# Reshaping a minibinder against a TIGR02444 family protein

A tryptophan on a target helix presents its broad ring to the binder, amid leucines, tyrosines and charged side chains. The target is a TIGR02444 family protein from an unclassified Aliiglaciecola, and the binder is a 63-residue, three-helix minibinder.

Target sequence: MNNKWLAEDFWQFSLFHYANSEVKRLALCLQNDYSLNVNLLLLCAFLDRHNRQLSVKQFIRLTKFIAQSVEEVEGIRKLRIEAKNPQPALYAQLLEQELQAEKAQQKQLIEFCNKTRLTKQAKSNFEHYLNSLEYQNNGDLKCILKQLAELICNNQTNPEI

Starting binder: MSEEEELERLEEEVRKRLEERRRTGKPLSPEEVRSLFRQFVSLMQKYGTDADNYYYLLAQLFQ

The predicted pose of the binder on its target:
């Protein structure tokens, strides 16, 4: 059951949902407090919307697949934050580089999914992503992930149908 | 004009230009992209706004 999505479809999904202030707040909480990847969180919601699923083992492989991109983005972000006030021209340049790296990461996520045999969704992809992490017994994390999943599921999007 | 109003106006302008690009297939010129990006960054720096608030929108400009 292989799907072929355009990276642009995932990008438009992300643009739409991230504009919601509560989605943004929860996603940033998960990033800042639990070191989760916002693109992976958005991917979980995207796959759920399309009734497709990655296994726990596939999430582990996906995380390894993007590990170099994650390090690149985080490295650029750190330099950008350090430049924010003392070097405004450098800040803008680094932000542009960071945004390009982030977009390339979304492309990698979609490329992985297109090359992977996905199954019909039986459980939320957020559950499989959580189970791929060392935090799977953290009740606070599970609660925040559930809130994010429900918020995106209930928020009307441009229907793909 | 408040920070919210200035950024909302610029956000709306960027979204309109991107929708027109999608509808017509005509890309924004590199000069237009850089101008809109610099305006956004300038306002965010002026008001101390976190770039995370506009992250995916700003990245869309570089398509």
């Amino acid at each position: 059951m292989n799907n072929k999505w355009l990276a642009e479809d995932f990008w438009q999904f992300s643009l739409f949902h991230y504009a919601n202030s509560e989605v943004k707040r929860l996603a940033l909480c998960l990033q800042n407090d639990y070191s989760l990847n916002v693109n992976l969180l958005l991917l979980c919601a995207f796959l759920d919307r399309h009734n497709r699923q990655l296994s726990v083992k596939q999430f582990i492989r996906l995380t390894k697949f993007i590990a170099q991109s994650v390090e690149e983005v985080e490295g650029i972000r750190k330099l950008r934050i350090e430049a924010k006030n003392p070097q405004p021209a450098l800040y803008a340049q680094l932000l542009e580089q960071e945004l390009q790296a982030e977009k390339a990461q979304q492309k990698q996520l979609i490329e992985f999914c297109n090359k992977t045999r996905l199954t019909k969704q039986a459980k939320s992809n957020f559950e499989h992503y959580l189970n791929s992490l060392e935090y799977q017994n953290n009740g606070d994390l599970k609660c925040i992930l559930k809130q994010l999943a429900e918020l995106i599921c209930n928020n009307q999007t441009n229907p793909e149908i | 004009m408040s920070e919210e109003e200035e950024l909302e106006r610029l956000e709306e302008e960027v979204r309109k230009r991107l929708e027109e690009r999608r509808r017509t297939g005509k890309p924004l010129s590199p000069e237009e992209v850089r101008s809109l990006f610099r305006q956004f960054v300038s306002l965010m720096q002026k008001y101390g706004t976190d770039a995370d608030n506009y992250y995916y929108l700003l990245a869309q400009l570089f398509q």

Every structure and binding outcome here is predicted, and none is measured. Each variant carries mutations in the binder and is compared with the working design, the best one so far.

## The contact faces of helices 2 and 3

L57D changes a helix 3 leucine that rests against target Leu15. This variant is flagged as probably far looser than the starting design. It has no reliable pose, but a charged carboxylate is plausibly a poor partner for a nonpolar leucine.

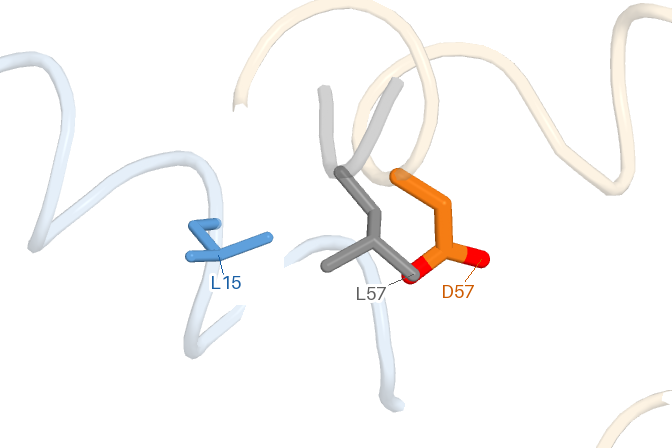
L57D is laid onto the earlier pose beside target Leu15, with the old side chain gray, the new one orange and the target's residues blue. In every panel, a dashed line is a polar contact in that particular model; the text follows the consensus of the predictions, so the two can differ.

F37W enlarges a helix 2 ring that lies against target Ala92, Leu95 and Glu96. The mutation is predicted to impair binding. The tryptophan trades Ala92 for target Leu99, while binder Asp52 gains a hydrogen bond to target Gln31 and binder Asn53 loses its bond to target Lys24. The larger ring may shift how the binder sits.

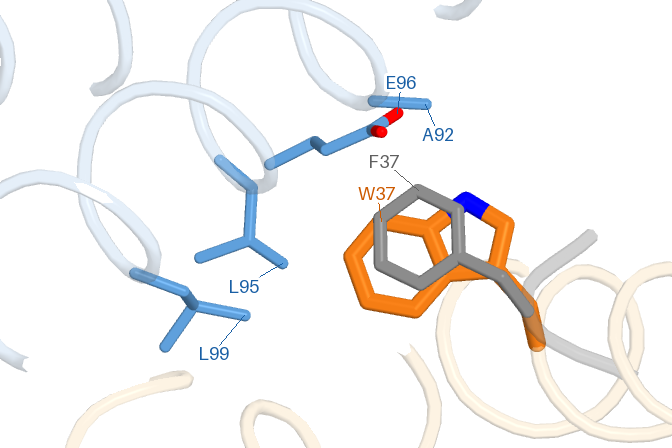
F37W is shown with target Ala92, Leu95, Glu96 and Leu99.

N53G+L57E changes the asparagine that makes a backbone hydrogen bond with target Lys24 and the leucine beside target Leu15. Against the working design, the pair likely loses on binding. No dependable pose emerges. An acid at position 57 is again suspect, though glycine could also loosen helix 3.

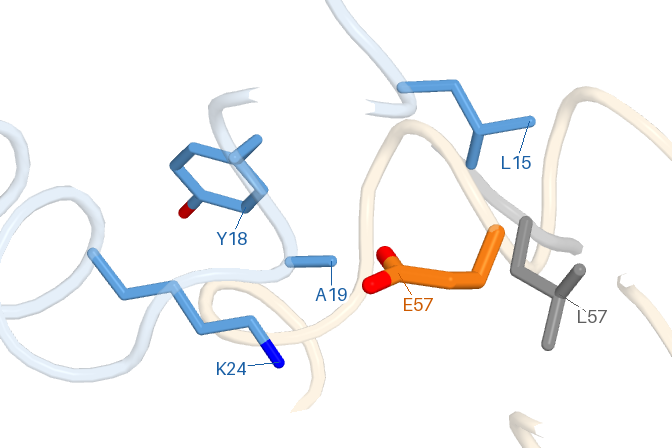
L57E is shown with target Leu15, Tyr18, Ala19 and Lys24.

Q45I replaces a helix 2 glutamine that hydrogen-bonds to the backbone of target Lys84 and touches target Pro88 and Tyr91. Here the call is that predicted binding is up, and Q45I enters the working design. Isoleucine keeps both ring contacts, which probably suit its nonpolar surface, and binder Thr49 picks up a backbone hydrogen bond with Lys84.

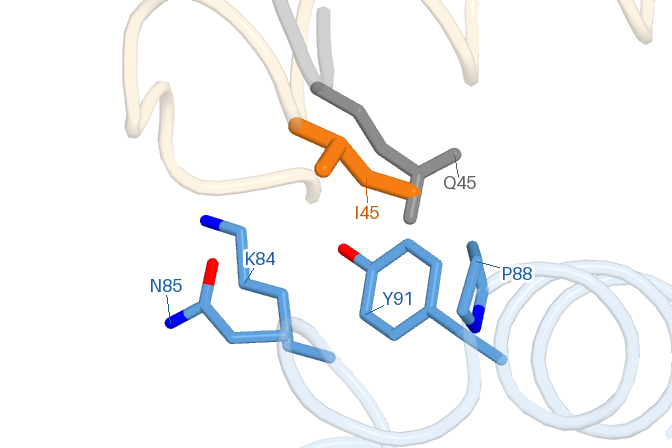
Q45I is shown with target Lys84, Asn85, Pro88 and Tyr91.

I45Q+Y56W restores the glutamine beside target Pro88 and Tyr91 and enlarges a helix 3 tyrosine. That tyrosine nestles among target Trp11, Ser14, Leu15, Tyr18, Val38 and Leu42, hydrogen-bonding to Asn39. The pair is flagged as probably far looser. Tryptophan reaches target Gln106 but loses Ser14, Leu15 and the Asn39 bond, and binder Tyr55 loses its bond to target Arg77. A poorer pocket fit may add to the cost of undoing Q45I.

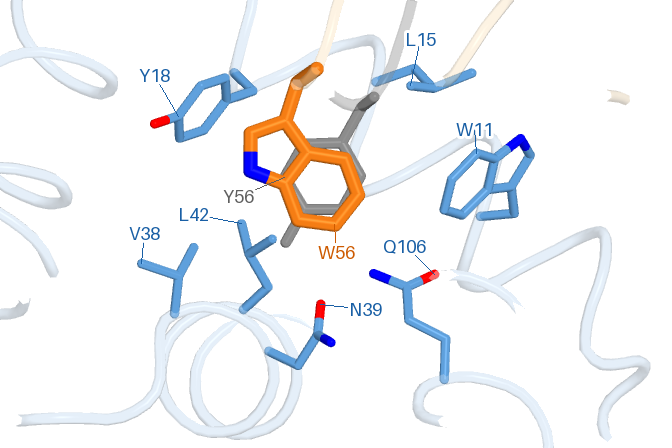
Y56W is shown with target Trp11, Leu15, Tyr18, Val38, Asn39, Leu42 and Gln106.

## The tail and the polar contacts

Q63Y changes the binder's last residue, which now hydrogen-bonds to target Glu8 and touches target Lys103. The substitution is expected to weaken binding. Tyrosine keeps only the Lys103 contact, so the missing hydrogen bond is a likely cause.

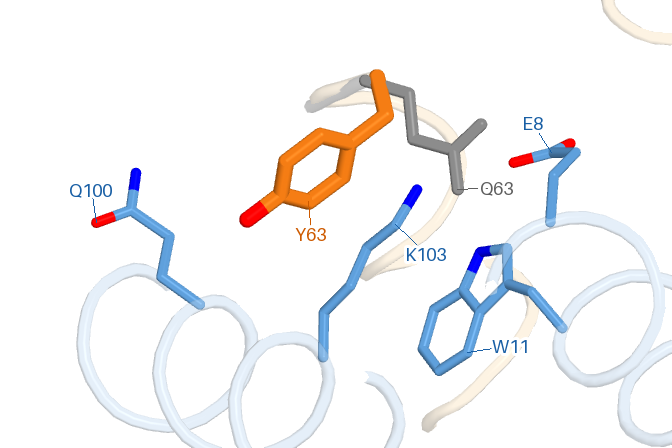
Q63Y is shown with target Glu8, Trp11, Gln100 and Lys103.

D52R reverses a charge on helix 3. The aspartate touches target Leu28, makes a backbone hydrogen bond with Tyr18 and a salt bridge with Arg80, and lies near the target's similarly charged Glu98. Against the working design, D52R likely wins on binding, and it is kept. Arginine retains the Tyr18 and Leu28 contacts, hydrogen-bonds to target Gln31 and Asn32, and lies along target Arg77. Its reach, together with relief from Glu98 repulsion, seems to outweigh the lost salt bridge and Arg77's nearby positive charge.

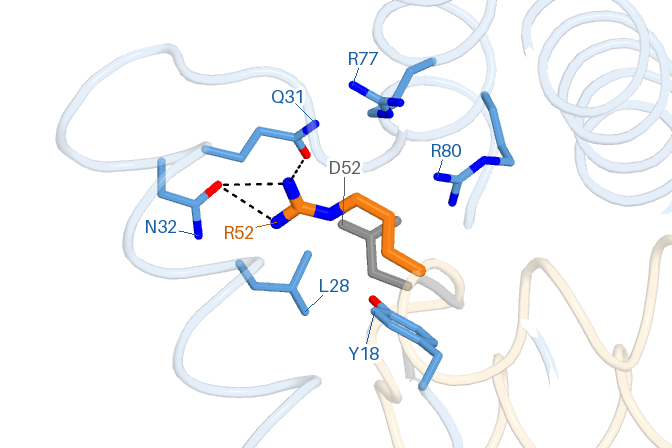
D52R is shown with target Tyr18, Leu28, Gln31, Asn32, Arg77 and Arg80.

R38Q replaces a helix 2 arginine that has no lasting contact with the target. The computed call is that binding is up, so R38Q is carried forward. Glutamine only grazes target Ala92, which does not explain the gain.

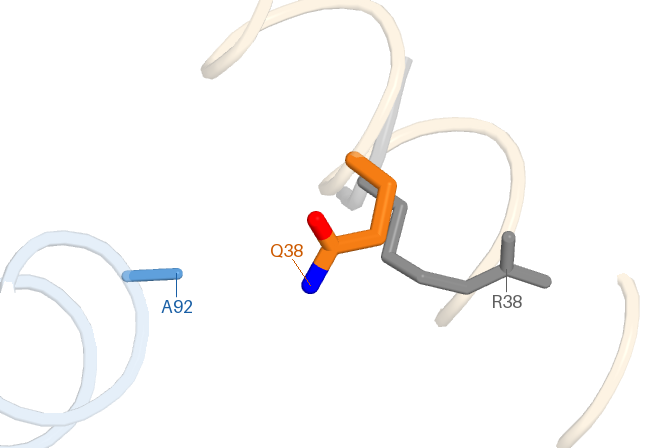
R38Q is shown with target Ala92.

N53D puts a charge on the residue that makes a backbone hydrogen bond with target Lys24. It is flagged as probably looser than the working design. That bond survives, but binder Arg52 loses its bond to target Gln31, and binder Gln60 loses those to target Trp11 and Gln12. An acid near a lysine looks attractive, yet here it may unsettle contacts along helix 3.

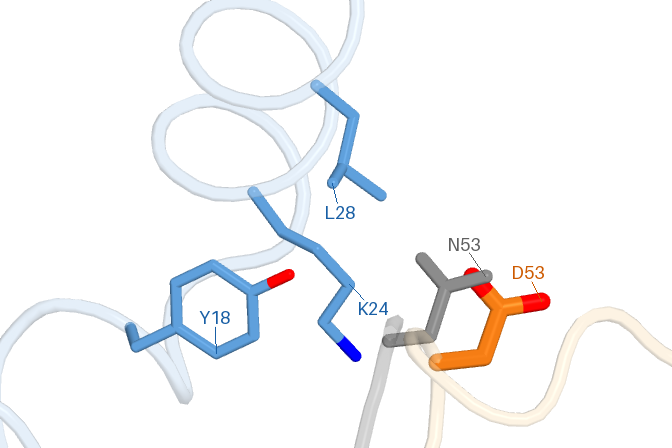
N53D is shown with target Tyr18, Lys24 and Leu28.

## Along the target helix bearing Leu95 and Leu99

F37I+R52H replaces the ring against target Ala92, Leu95 and Glu96, along with the arginine bonded to target Tyr18, Gln31 and Asn32. The pair is predicted to impair binding severely. Isoleucine merely brushes Ala92, and histidine touches target Leu28 and Arg77 without those hydrogen bonds. Binder Ala51 and Leu58 also lose hold of target Leu95 and Leu99, respectively. Both replacements may be too short, though their effects cannot be separated.

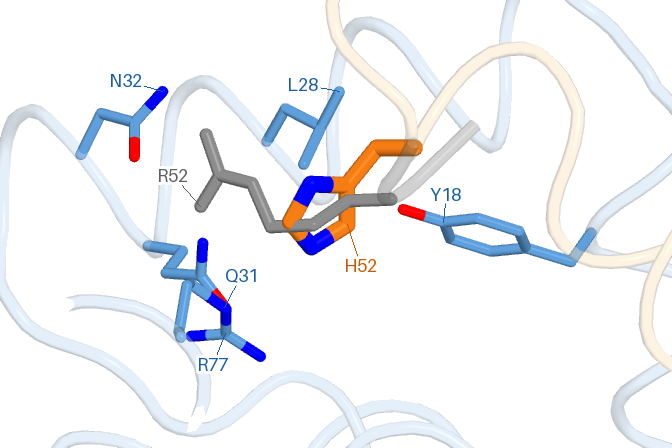
R52H is shown with target Tyr18, Leu28, Gln31, Asn32 and Arg77.

V41Y+Y55F enlarges a valine against target Tyr91 and Ala92 and removes the hydroxyl from a tyrosine bonded to target Arg77 and Glu98. Against the working design, this variant likely loses by a wide margin. Binder Phe55 makes neither bond. Binder Tyr41 bonds to the backbone of target Asn85, but its helix 2 neighbors Phe37 and Ile45 lose target Glu96 and Pro88. Crowding, the missing hydroxyl or both could be responsible.

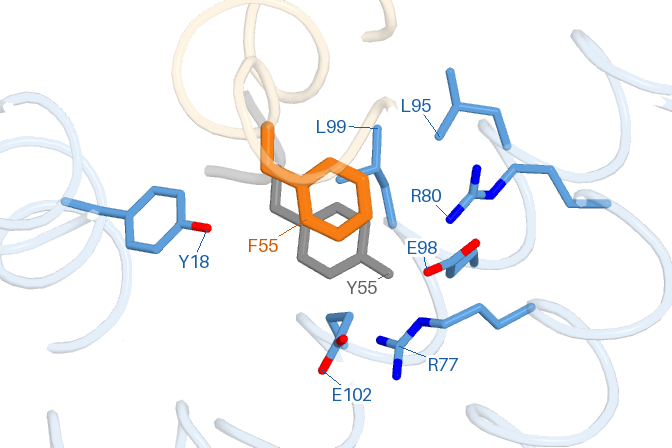
Y55F is shown with target Tyr18, Arg77, Arg80, Leu95, Glu98, Leu99 and Glu102.

M44L+A59G changes a helix 2 methionine that skims target Lys84 and Leu95, and a helix 3 alanine against target Trp11 and Leu99. The call is that modelled binding is up, and both mutations join the working design. The new residues touch the target only lightly. However, binder Ile45 now reaches Lys84 and binder Tyr56 gains a backbone hydrogen bond with Trp11, while binder Thr49 and Arg52 lose their bonds to target Lys84 and Gln31. The helices may settle more snugly, but neither mutation can be credited alone.

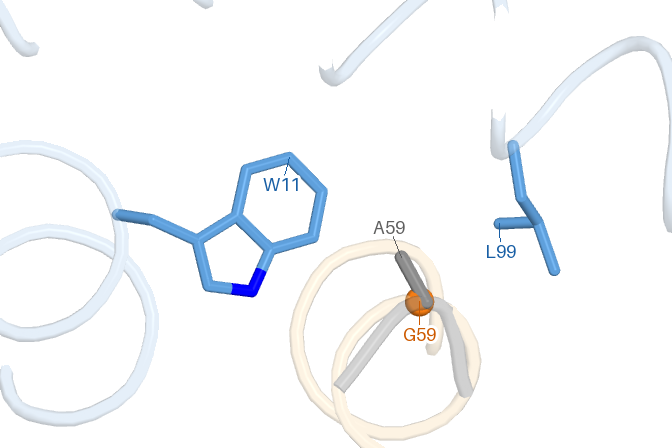
A59G is shown with target Trp11 and Leu99.

F62I replaces a tail phenylalanine lying on target Glu96 and Leu99. It is flagged as probably much looser. With no trustworthy pose the reason is uncertain, but a branched side chain may fail to cover the surface that a flat ring spans.

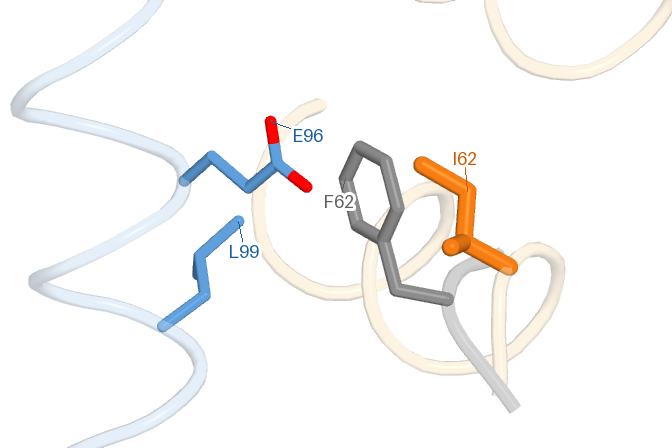
F62I is laid onto the earlier pose beside target Glu96 and Leu99.

## The Trp11 pocket and the loop between helices 2 and 3

R22K+Y56H changes a helix 1 arginine, now without a stable target contact, and the tyrosine in the pocket beside target Trp11. Together they are expected to weaken binding greatly. Binder Lys22 also finds no steady partner. Histidine touches target Tyr18 and Ala19 and bonds to Lys24, while binder Gln63 loses its bond to target Glu8. The vacated pocket probably contributes to the loss.

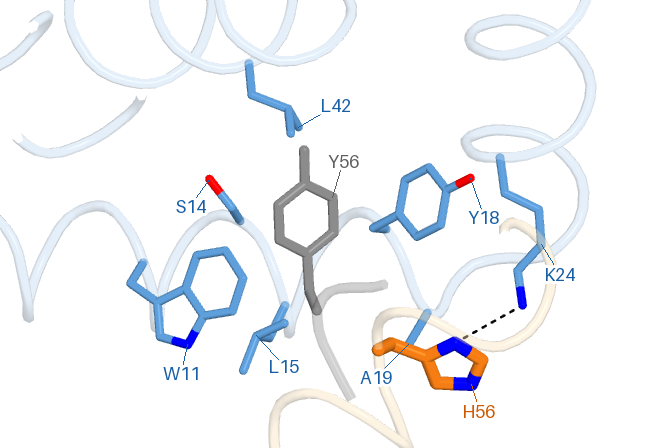
Y56H is shown with target Trp11, Ser14, Leu15, Tyr18, Ala19, Lys24 and Leu42.

T49V alters a loop threonine in glancing contact with target Lys84 and Tyr91. Against the working design, it likely ties on binding and is not kept. Valine makes the same light contacts, and binder Arg52 regains its bond to target Gln31. The threonine hydroxyl seems dispensable.

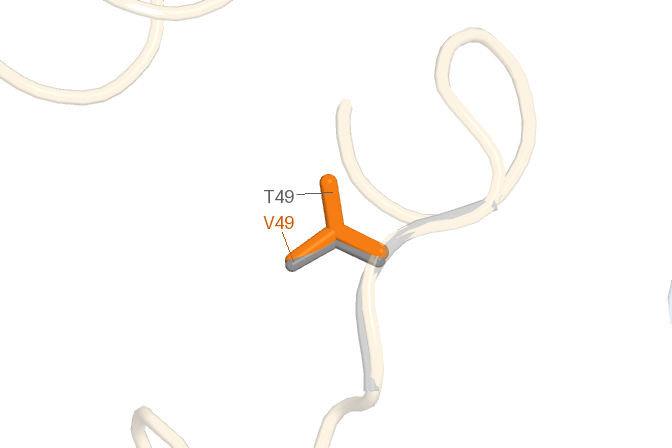
T49V is shown with no target residue close enough to draw.

T49E places an acid at the same spot, where threonine brushes target Lys84 and Tyr91. The predicted call is flat, so threonine stays. Glutamate makes a backbone hydrogen bond with Lys84, which apparently adds little at this lightly engaged position.

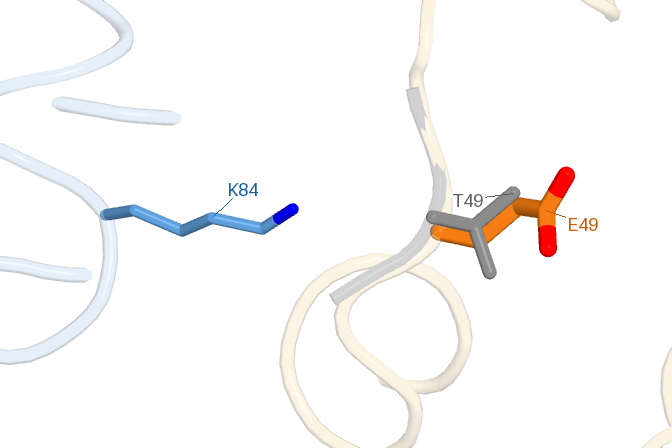
T49E is shown with target Lys84.

Y56H, on its own, replaces the tyrosine that touches target Trp11, Ser14, Leu15, Tyr18 and Leu42 and bonds to Asn39. It is predicted to impair binding. Histidine touches only target Tyr18 and Ala19, and binder Tyr55, Leu57 and Gln60 lose their respective links to target Arg77, Leu15 and Trp11. The smaller, more polar ring probably cannot anchor helix 3 in the pocket. The contacts do not clearly explain why the loss is larger alongside R22K.

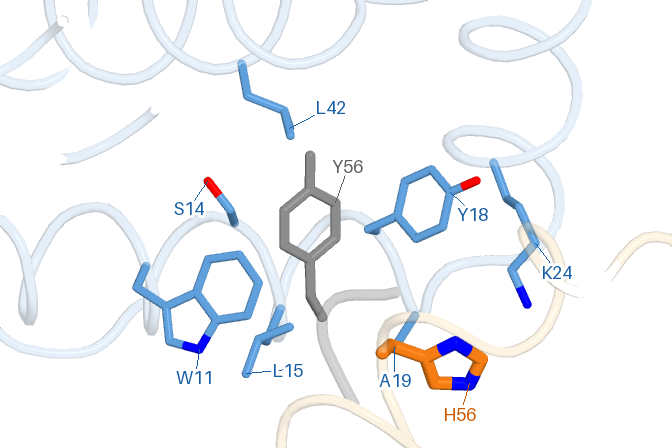
Y56H alone is shown with target Trp11, Ser14, Leu15, Tyr18, Ala19, Lys24 and Leu42.

## The whole interface

The best design carries R38Q+M44L+Q45I+D52R+A59G. It is predicted to bind far better than the start, with a confidently modelled interface.

Final binder: MSEEEELERLEEEVRKRLEERRRTGKPLSPEEVRSLFQQFVSLLIKYGTDARNYYYLLGQLFQ

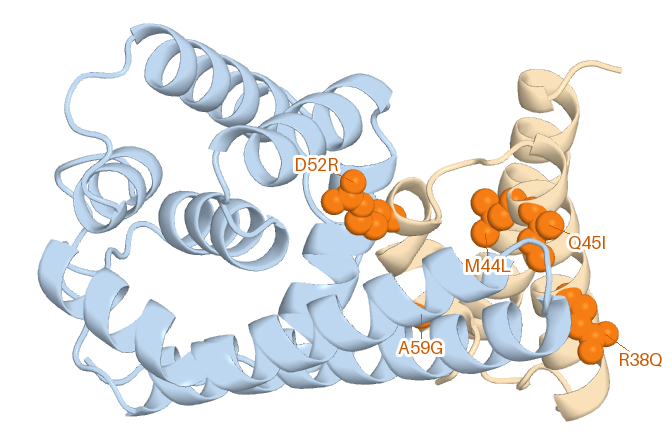
The final complex has the target in pale blue and the binder in pale orange, with side chains that differ from the start as orange spheres.

On binder helix 3, the predictions favor tyrosine at 56, filling the pocket beside target Trp11 and bonding to Asn39, and nonpolar leucine at 57 against target Leu15. Position 52 suits a long hydrogen-bond donor such as arginine. Binder Tyr55, Gln60 and the tail's Gln63 supply further hydrogen bonds, though only Gln63 is tested alone.

Along the target surface from Pro88 to Leu99, the predictions favor nonpolar side chains of matching size: phenylalanine at binder positions 37 and 62, and isoleucine at 45, with Val41 retained. Glutamine is preferred to arginine at 38, Leu44 and Gly59 are supported only as a pair, and position 49 tolerates both replacements tried.

They argue against acids at 53 and 57, tryptophan at 37, isoleucine at 62, tyrosine at 63 and histidine at 56. Tryptophan at 56 and extra bulk at 41 also look unfavorable, although that evidence comes only from paired mutations.